# Contacts between a helical minibinder and a ribosomal subunit interface protein

A surface that mixes exposed hydrophobic groups with flexible, charged side chains asks a binder to cover the former without stranding the latter away from water. The site considered here, on a ribosomal subunit interface protein from Bacteroidales, poses this problem. Two lysine-rich helices display aromatic and aliphatic side chains beside a loop that carries an aspartate.

Target sequence: MEIRLKALKFDASEKLAAFVEKKVARLAKFFDGVAQEAEVSLEDCKEGKKAKIQIGIPGDTLIIERVADTFENAVTACVDAMKEKMTRAKERKYDK

The starting design is a helical minibinder of 88 residues: GLSEEEAERYAKRIINFIIEVEEDDGEPITINDVEIFPFYAFPEVDSAEIYEQILEALKKILKTAPEDEKEAVKKAIKGVKRFIKLIQ

Predicted structure:
């Protein structure tokens, strides 16, 4: 799966880019090649550091956006929320 | 149902997920992670009967697994057991 990092109106450091790739690559393993691509967008906003993770899979697009005090914390929050979203989707399919 | 060979292939994909991710970044794969994995990686499989076949393949693999892989196989077994309980 290809991971695209977009830093909006700033240059992401090598350390930040590596952190993002590592966190999203771990998340991507859950799809075992089913996902086609992942896109991570980073933006420095008035509210704080914003991260958005978008993963395309057949028949669906998983999207999470979070704001935190650092980009690393925002990305981590997105990954955690994505796993929660994935867990809830699984539980809802089998909800009795 | 699955052939024995097909069930073994699914079982090995779960084991490899655990081993590869833990080797890549050193963070443990949790039982919850193993429970999530087949839902997204195996979209074509949605019956408890098929997952019981995968579970049996995992148990067979455990008997002959190298010592350094046994913990990953045990983790896969626990996760698949939880997933089967969810979909029954």
């Amino acid at each position: 799966m290809e991971i695209r990092l977009k830093a909006l109106k700033f240059d992401a450091s090598e350390k930040l880019a590596a952190f993002v790739e590592k966190k999203v690559a771990r998340l991507a393993k859950f799809f075992d090649g089913v996902a086609q691509e992942a896109e991570v967008s980073l933006e420095d906003c008035k509210e704080g550091k914003k991260a958005k993770i978008q993963i395309g899979i057949p028949g669906d697009t998983l999207i999470i956006e979070r704001v935190a005090d650092t980009f690393e914390n925002a990305v981590t929050a997105c990954v955690d929320a994505m796993k929660e979203k994935m867990t809830r989707a699984k539980e809802r399919k089998y909800d009795k | 149902g699955l052939s024995e060979e097909e069930a073994e292939r699914y079982a090995k994909r779960i084991i490899n997920f655990i081993i590869e991710v833990e080797e890549d970044d050193g963070e443990p794969i949790t039982i919850n992670d193993v429970e999530i994995f087949p839902f997204y990686a195996f979209p074509e499989v949605d019956s408890a009967e098929i997952y019981e076949q995968i579970l049996e393949a995992l148990k067979k693999i455990l008997k002959t697994a190298p010592e350094d892989e046994k913990e990953a196989v045990k983790k896969a077994i626990k996760g698949v057991k939880r997933f089967i309980k969810l979909i029954q």

All structures and effects described below are predictions from models, and none has been examined by experiment. Each variant is made from the working design, meaning the best binder up to that point, and is compared with it. Mutations are always in the binder.

## The second helix and its surroundings

Ile36→Leu is predicted to boost binding and enters the working design. In the binder's second helix, isoleucine lies against the target's Phe30, Met86 and Thr87. Leucine keeps Phe30 and Met86 but exchanges Thr87 for Lys90. Moving the branch point away from the backbone may fit this nonpolar patch better, and leucine is also generally more at ease in a helix.

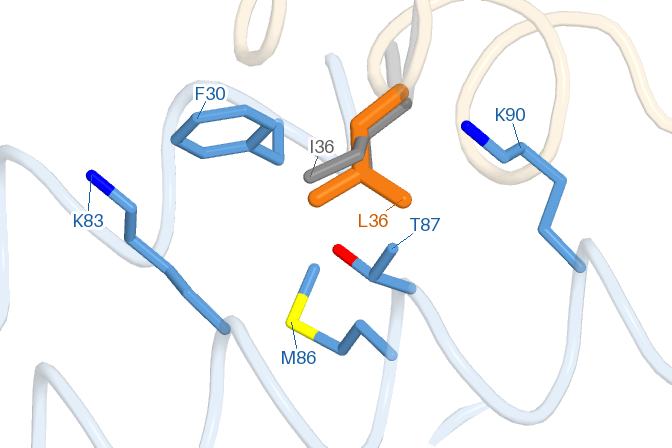
Ile36→Leu, with the old side chain in gray, the new one in orange, and target residues Phe30, Lys83, Met86, Thr87 and Lys90 in blue. These views use one predicted model apiece and draw its polar contacts as dashes; a bond that most other predictions lack is treated as absent in the text.

With Glu20→Asp, Phe37→Ala and Leu86→Gln together, the modelled interface deteriorates sharply. Asp20, in the first helix, retains the salt bridge to target Lys29. Ala37 still meets target Phe30 but no longer reaches Asp32. In the fourth helix, Gln86 stays against target Tyr94 and replaces packing with a hydrogen bond at Lys90. Lost nonpolar surface is a plausible cause, although no single mutation can be blamed.

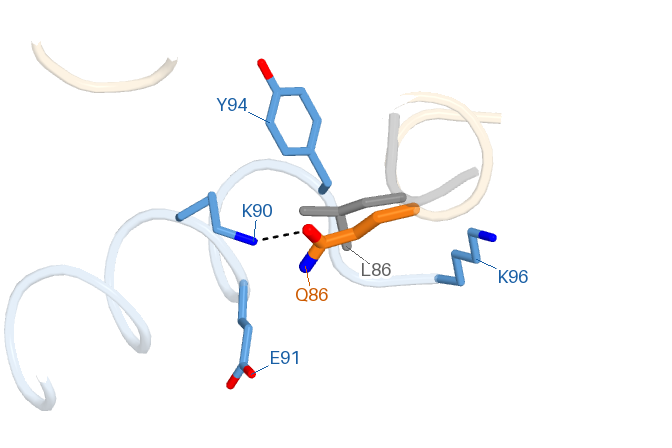
Leu86→Gln beside target Lys90, Glu91, Tyr94 and Lys96.

Ile29→Val leaves predicted binding essentially unchanged and is not retained. Either side chain at this binder loop position only grazes target Arg26, so the missing methyl group probably matters little. A new salt bridge between binder Asp33 and Arg26 brings no evident benefit.

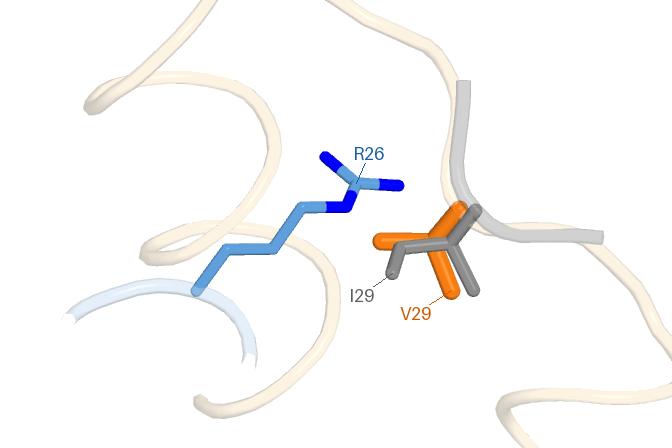
Ile29→Val near target Arg26.

The combination of Asp25→Gly, Phe37→Met and Phe39→Ile is expected to hurt. Glycine gives up the binder loop's salt bridge to target Arg26, Met37 loses contact with target Asp32, and Ile39 keeps the target's Ala89, Lys90 and Tyr94 but misses Lys93. Binder Tyr40 also loses its hydrogen bond to the backbone of target Met86. The cost cannot be apportioned among these scattered losses.

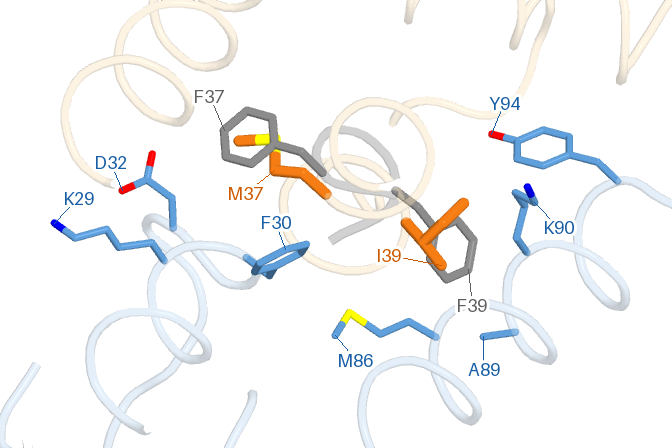
Phe39→Ile and Phe37→Met among target residues including Phe30, Asp32, Ala89, Lys90 and Tyr94.

Phe39→Leu alone makes the modelled interaction much weaker. From the second helix, the phenyl ring spans target Ala89, Lys90, Lys93 and Tyr94, whereas leucine touches only Lys90. Binder Leu86 also parts from Tyr94. This stretch of target helix appears to need a broad, flat ring that can lie along the lysine methylenes and reach the tyrosine; hydrophobicity alone seems insufficient.

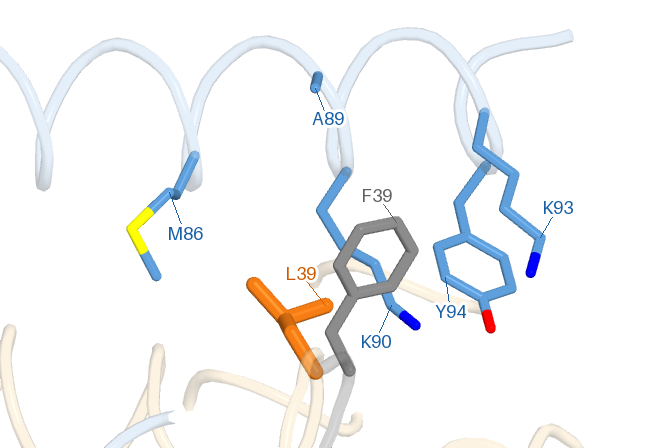
Phe39→Leu with target Met86, Ala89, Lys90, Lys93 and Tyr94.

A variant carrying Glu35→Gln, Phe39→Arg and Leu86→Ile is predicted to diminish binding greatly. Neutral Gln35 forfeits the salt bridge to target Lys90, and Ile86 has no lasting contact where leucine met Lys90 and Tyr94. Arg39 hydrogen-bonds to the backbone of target Thr87 but retains only Lys90 among the ring's former partners. Removing an acid and adding a base beside a lysine-rich helix probably compounds the lost packing.

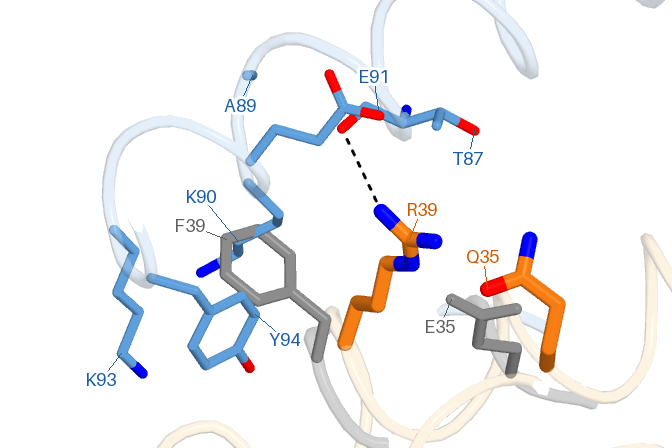
Phe39→Arg and Glu35→Gln with target residues including Thr87, Lys90, Lys93 and Tyr94.

When Arg13→Met, Leu36→Lys and Tyr40→Arg are combined, the modelled interface deteriorates severely. In the working design, Arg13 of the first helix pairs with target Asp32, Leu36 covers target Phe30 and Met86, and Tyr40 nestles against target Phe31, Ile57 and Met86. The variant cannot be placed reliably on the target, so its contacts are unknown. Introducing positive charges into a nonpolar patch while removing a salt bridge is a likely explanation.

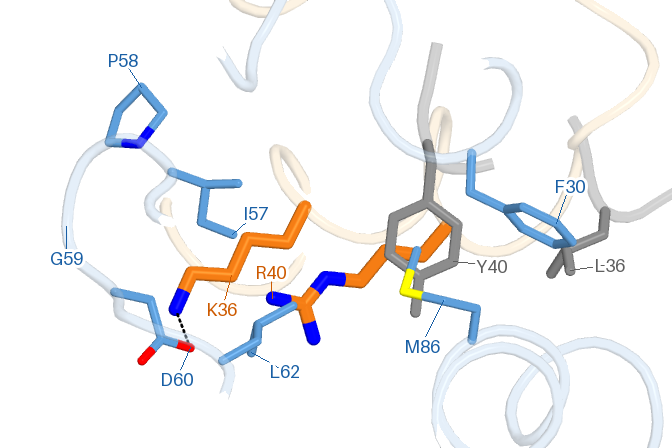
Tyr40→Arg and Leu36→Lys with target residues including Phe30, Ile57, Leu62 and Met86.

## Loops on the target and the binder

With Gly1→Ser, Phe37→Tyr and Ala41→Ser, the modelled interface improves, and all three join Leu36 in the working design. Binder residue 1 has no persistent target contact in either form. Phe37 rests against target Phe30 and Asp32, whereas Tyr37 concentrates on Asp32 and hydrogen-bonds to it. Ala41 only brushes this region, but Ser41 hydrogen-bonds to the backbone of both Phe30 and Asp32.

Elsewhere, binder Arg13 gains a hydrogen bond to the backbone of target Asp32, and binder Asn32 gains one to target Thr87. Contacts with target Arg26 rearrange, and binder Glu20 loses its salt bridge to target Lys29. The hydroxyls at positions 37 and 41 plausibly help by satisfying polar groups around the target loop, though neither is tested alone.

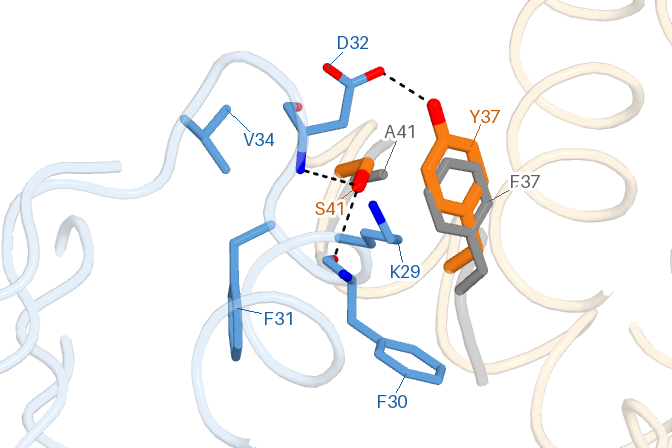
Ala41→Ser and Phe37→Tyr with target Lys29, Phe30, Phe31, Asp32 and Val34.

In this new background, Ile29→Val again makes no appreciable difference to predicted binding, and isoleucine stays. Neither residue holds a contact with the target, consistent with a peripheral position.

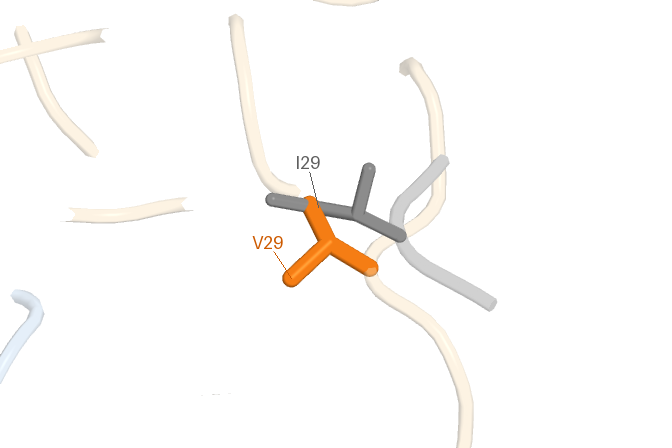
Ile29→Val, with no target residue close enough to be drawn.

## The adjacent aromatic rings of the second helix

Glu20→Asp, Phe39→Tyr and Tyr40→Phe together weaken the modelled interaction. Asp20 settles against target Lys29, which glutamate now only skims, and Tyr39 preserves the partners of phenylalanine. Phe40 remains against target Phe31, Ile57 and Met86, but lacks the hydroxyl that bonds to the Met86 backbone. That loss is a reasonable suspect, although the other mutations may contribute.

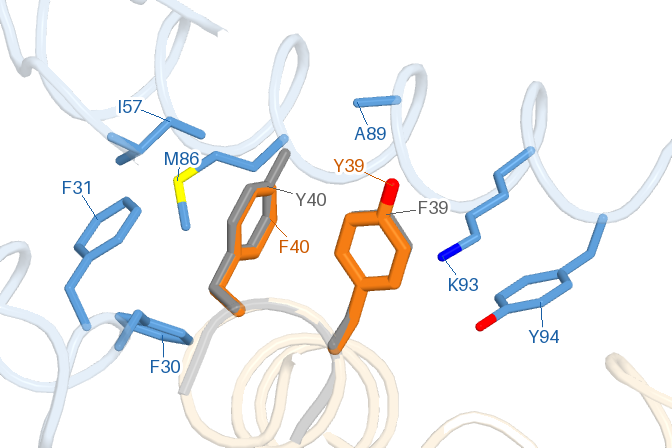
Tyr40→Phe and Phe39→Tyr with target residues including Phe31, Ile57, Met86 and Tyr94.

Combining Phe39→Tyr and Tyr40→Phe with Glu49→Val is likewise expected to hurt. Position 49, in the binder's third helix, does not engage the target before or after mutation. Both rings keep their neighbours, but the bond to the target Met86 backbone is again absent, as is one from binder Asn32 to target Lys90. The recurrence implicates the shared pair of aromatic mutations without separating them.

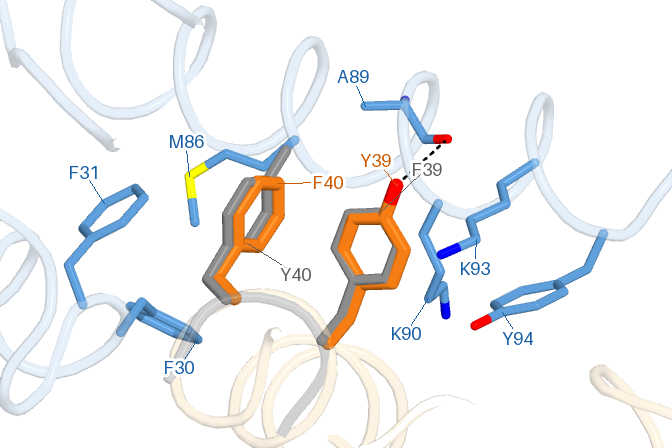
Tyr40→Phe and Phe39→Tyr with target residues including Phe31, Met86, Lys90 and Lys93.

For Phe39→Gln, predicted binding diminishes steeply. The ring that covers target Ala89, Lys90, Lys93 and Tyr94 gives way to a flexible polar amide, and no dependable bound arrangement emerges. Like the leucine variant, this suggests that the extended aromatic surface anchors the binder.

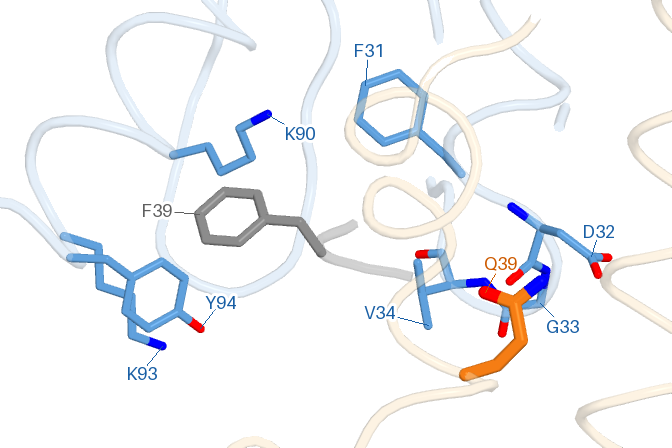
Phe39→Gln, laid onto the working design's pose, with target residues including Lys90, Lys93 and Tyr94.

## The polar rim

Asp24→Gly is expected to hurt badly. Asp24, in the binder's first helix, forms a salt bridge with target Lys29, while the variant's position on the target is too uncertain to assign contacts. Glycine removes the charge and may also loosen the end of the helix, so the salt bridge need not be the whole explanation.

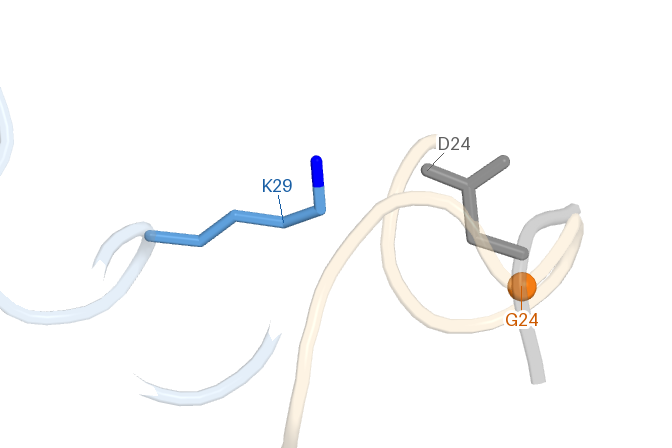
Asp24→Gly, superimposed on the working design's pose, beside target Lys29.

The modelled interaction gets weaker with Asn32→Leu. From the second helix, the asparagine hydrogen-bonds to target Thr87 and Lys90. Leucine is similar in size but has no polar side-chain group, and it finds no stable partner. Binder Phe83 also loses contact with target Lys90, and binder Gln88 its backbone hydrogen bond to target Lys96.

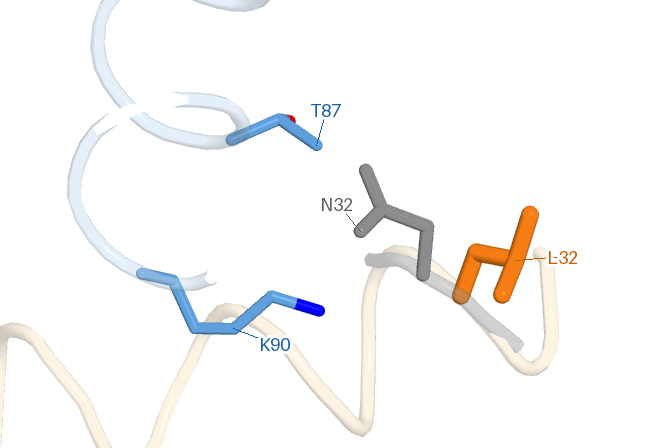
Asn32→Leu beside target Thr87 and Lys90.

Under Lys12→Arg, Asp24→Gly and Phe39→Tyr, the modelled interface deteriorates drastically. Beforehand, binder Lys12 has no sustained target contact, Asp24 pairs with target Lys29, and Phe39 lies along the helix bearing target Tyr94. Afterwards, the complex has no trustworthy geometry. Asp24→Gly is very damaging alone and could account for the result, which therefore says little about the other two mutations.

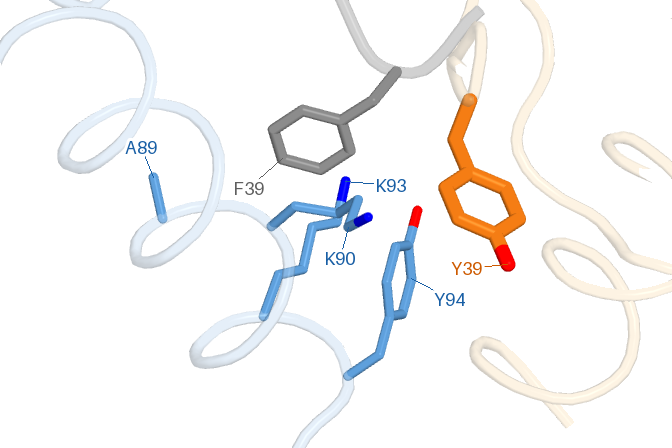
Phe39→Tyr, laid onto the working design's pose, with target Ala89, Lys90, Lys93 and Tyr94.

Asn32→Trp is predicted to diminish binding. The hydrogen bonds to target Thr87 and Lys90 disappear, and the large indole establishes no lasting packing in their place. Taken with leucine, this suggests that a compact polar group suits the position better than added hydrophobic surface.

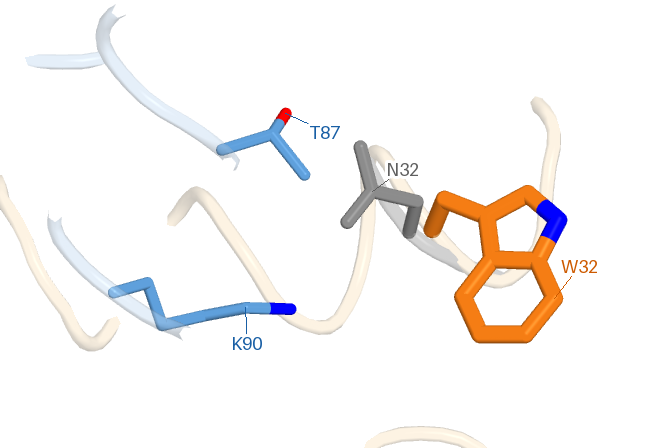
Asn32→Trp beside target Thr87 and Lys90.

## The interface as a whole

The best design overall carries Gly1→Ser, Ile36→Leu, Phe37→Tyr and Ala41→Ser. Its modelled interface is much improved over the starting one and is predicted with confidence.

Final sequence: SLSEEEAERYAKRIINFIIEVEEDDGEPITINDVELYPFYSFPEVDSAEIYEQILEALKKILKTAPEDEKEAVKKAIKGVKRFIKLIQ

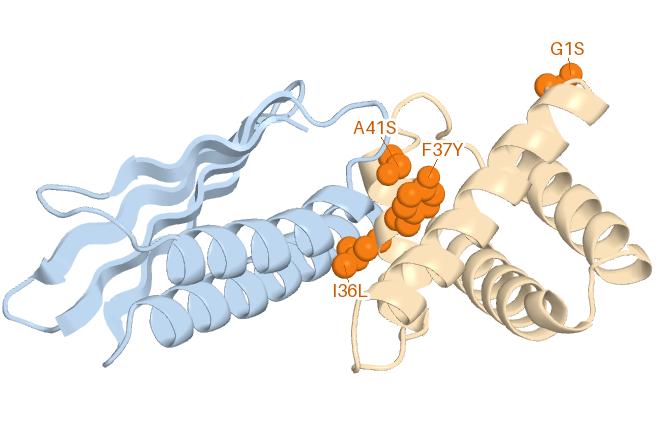
The final complex, with the target in pale blue, the binder in pale orange, and side chains that differ from the start as orange spheres.

The predictions favor a binder whose second helix carries the hydrophobic centre of the interface. Leu36 covers target Phe30 and Met86, Phe39 spreads across target Ala89, Lys90, Lys93 and Tyr94, and Tyr40 combines packing near target Phe31 and Ile57 with a hydrogen bond to the Met86 backbone. Binder Phe17, Phe83, Leu86 and Ile87 extend this nonpolar surface, although their individual contributions are not isolated.

Around that centre, the predictions favor well-matched polar groups: an aspartate at binder position 24 for target Lys29, a small amide at 32 for target Thr87 and Lys90, and, as a set, Tyr37 and Ser41 alongside Arg13 for the loop around target Asp32. They disfavor aliphatic or flexible polar replacements for Phe39, glycine at 24 and hydrophobic residues at 32. On the less direct evidence of combined mutations, they also argue against removing the Tyr40 hydroxyl or bringing positive charge into the hydrophobic centre.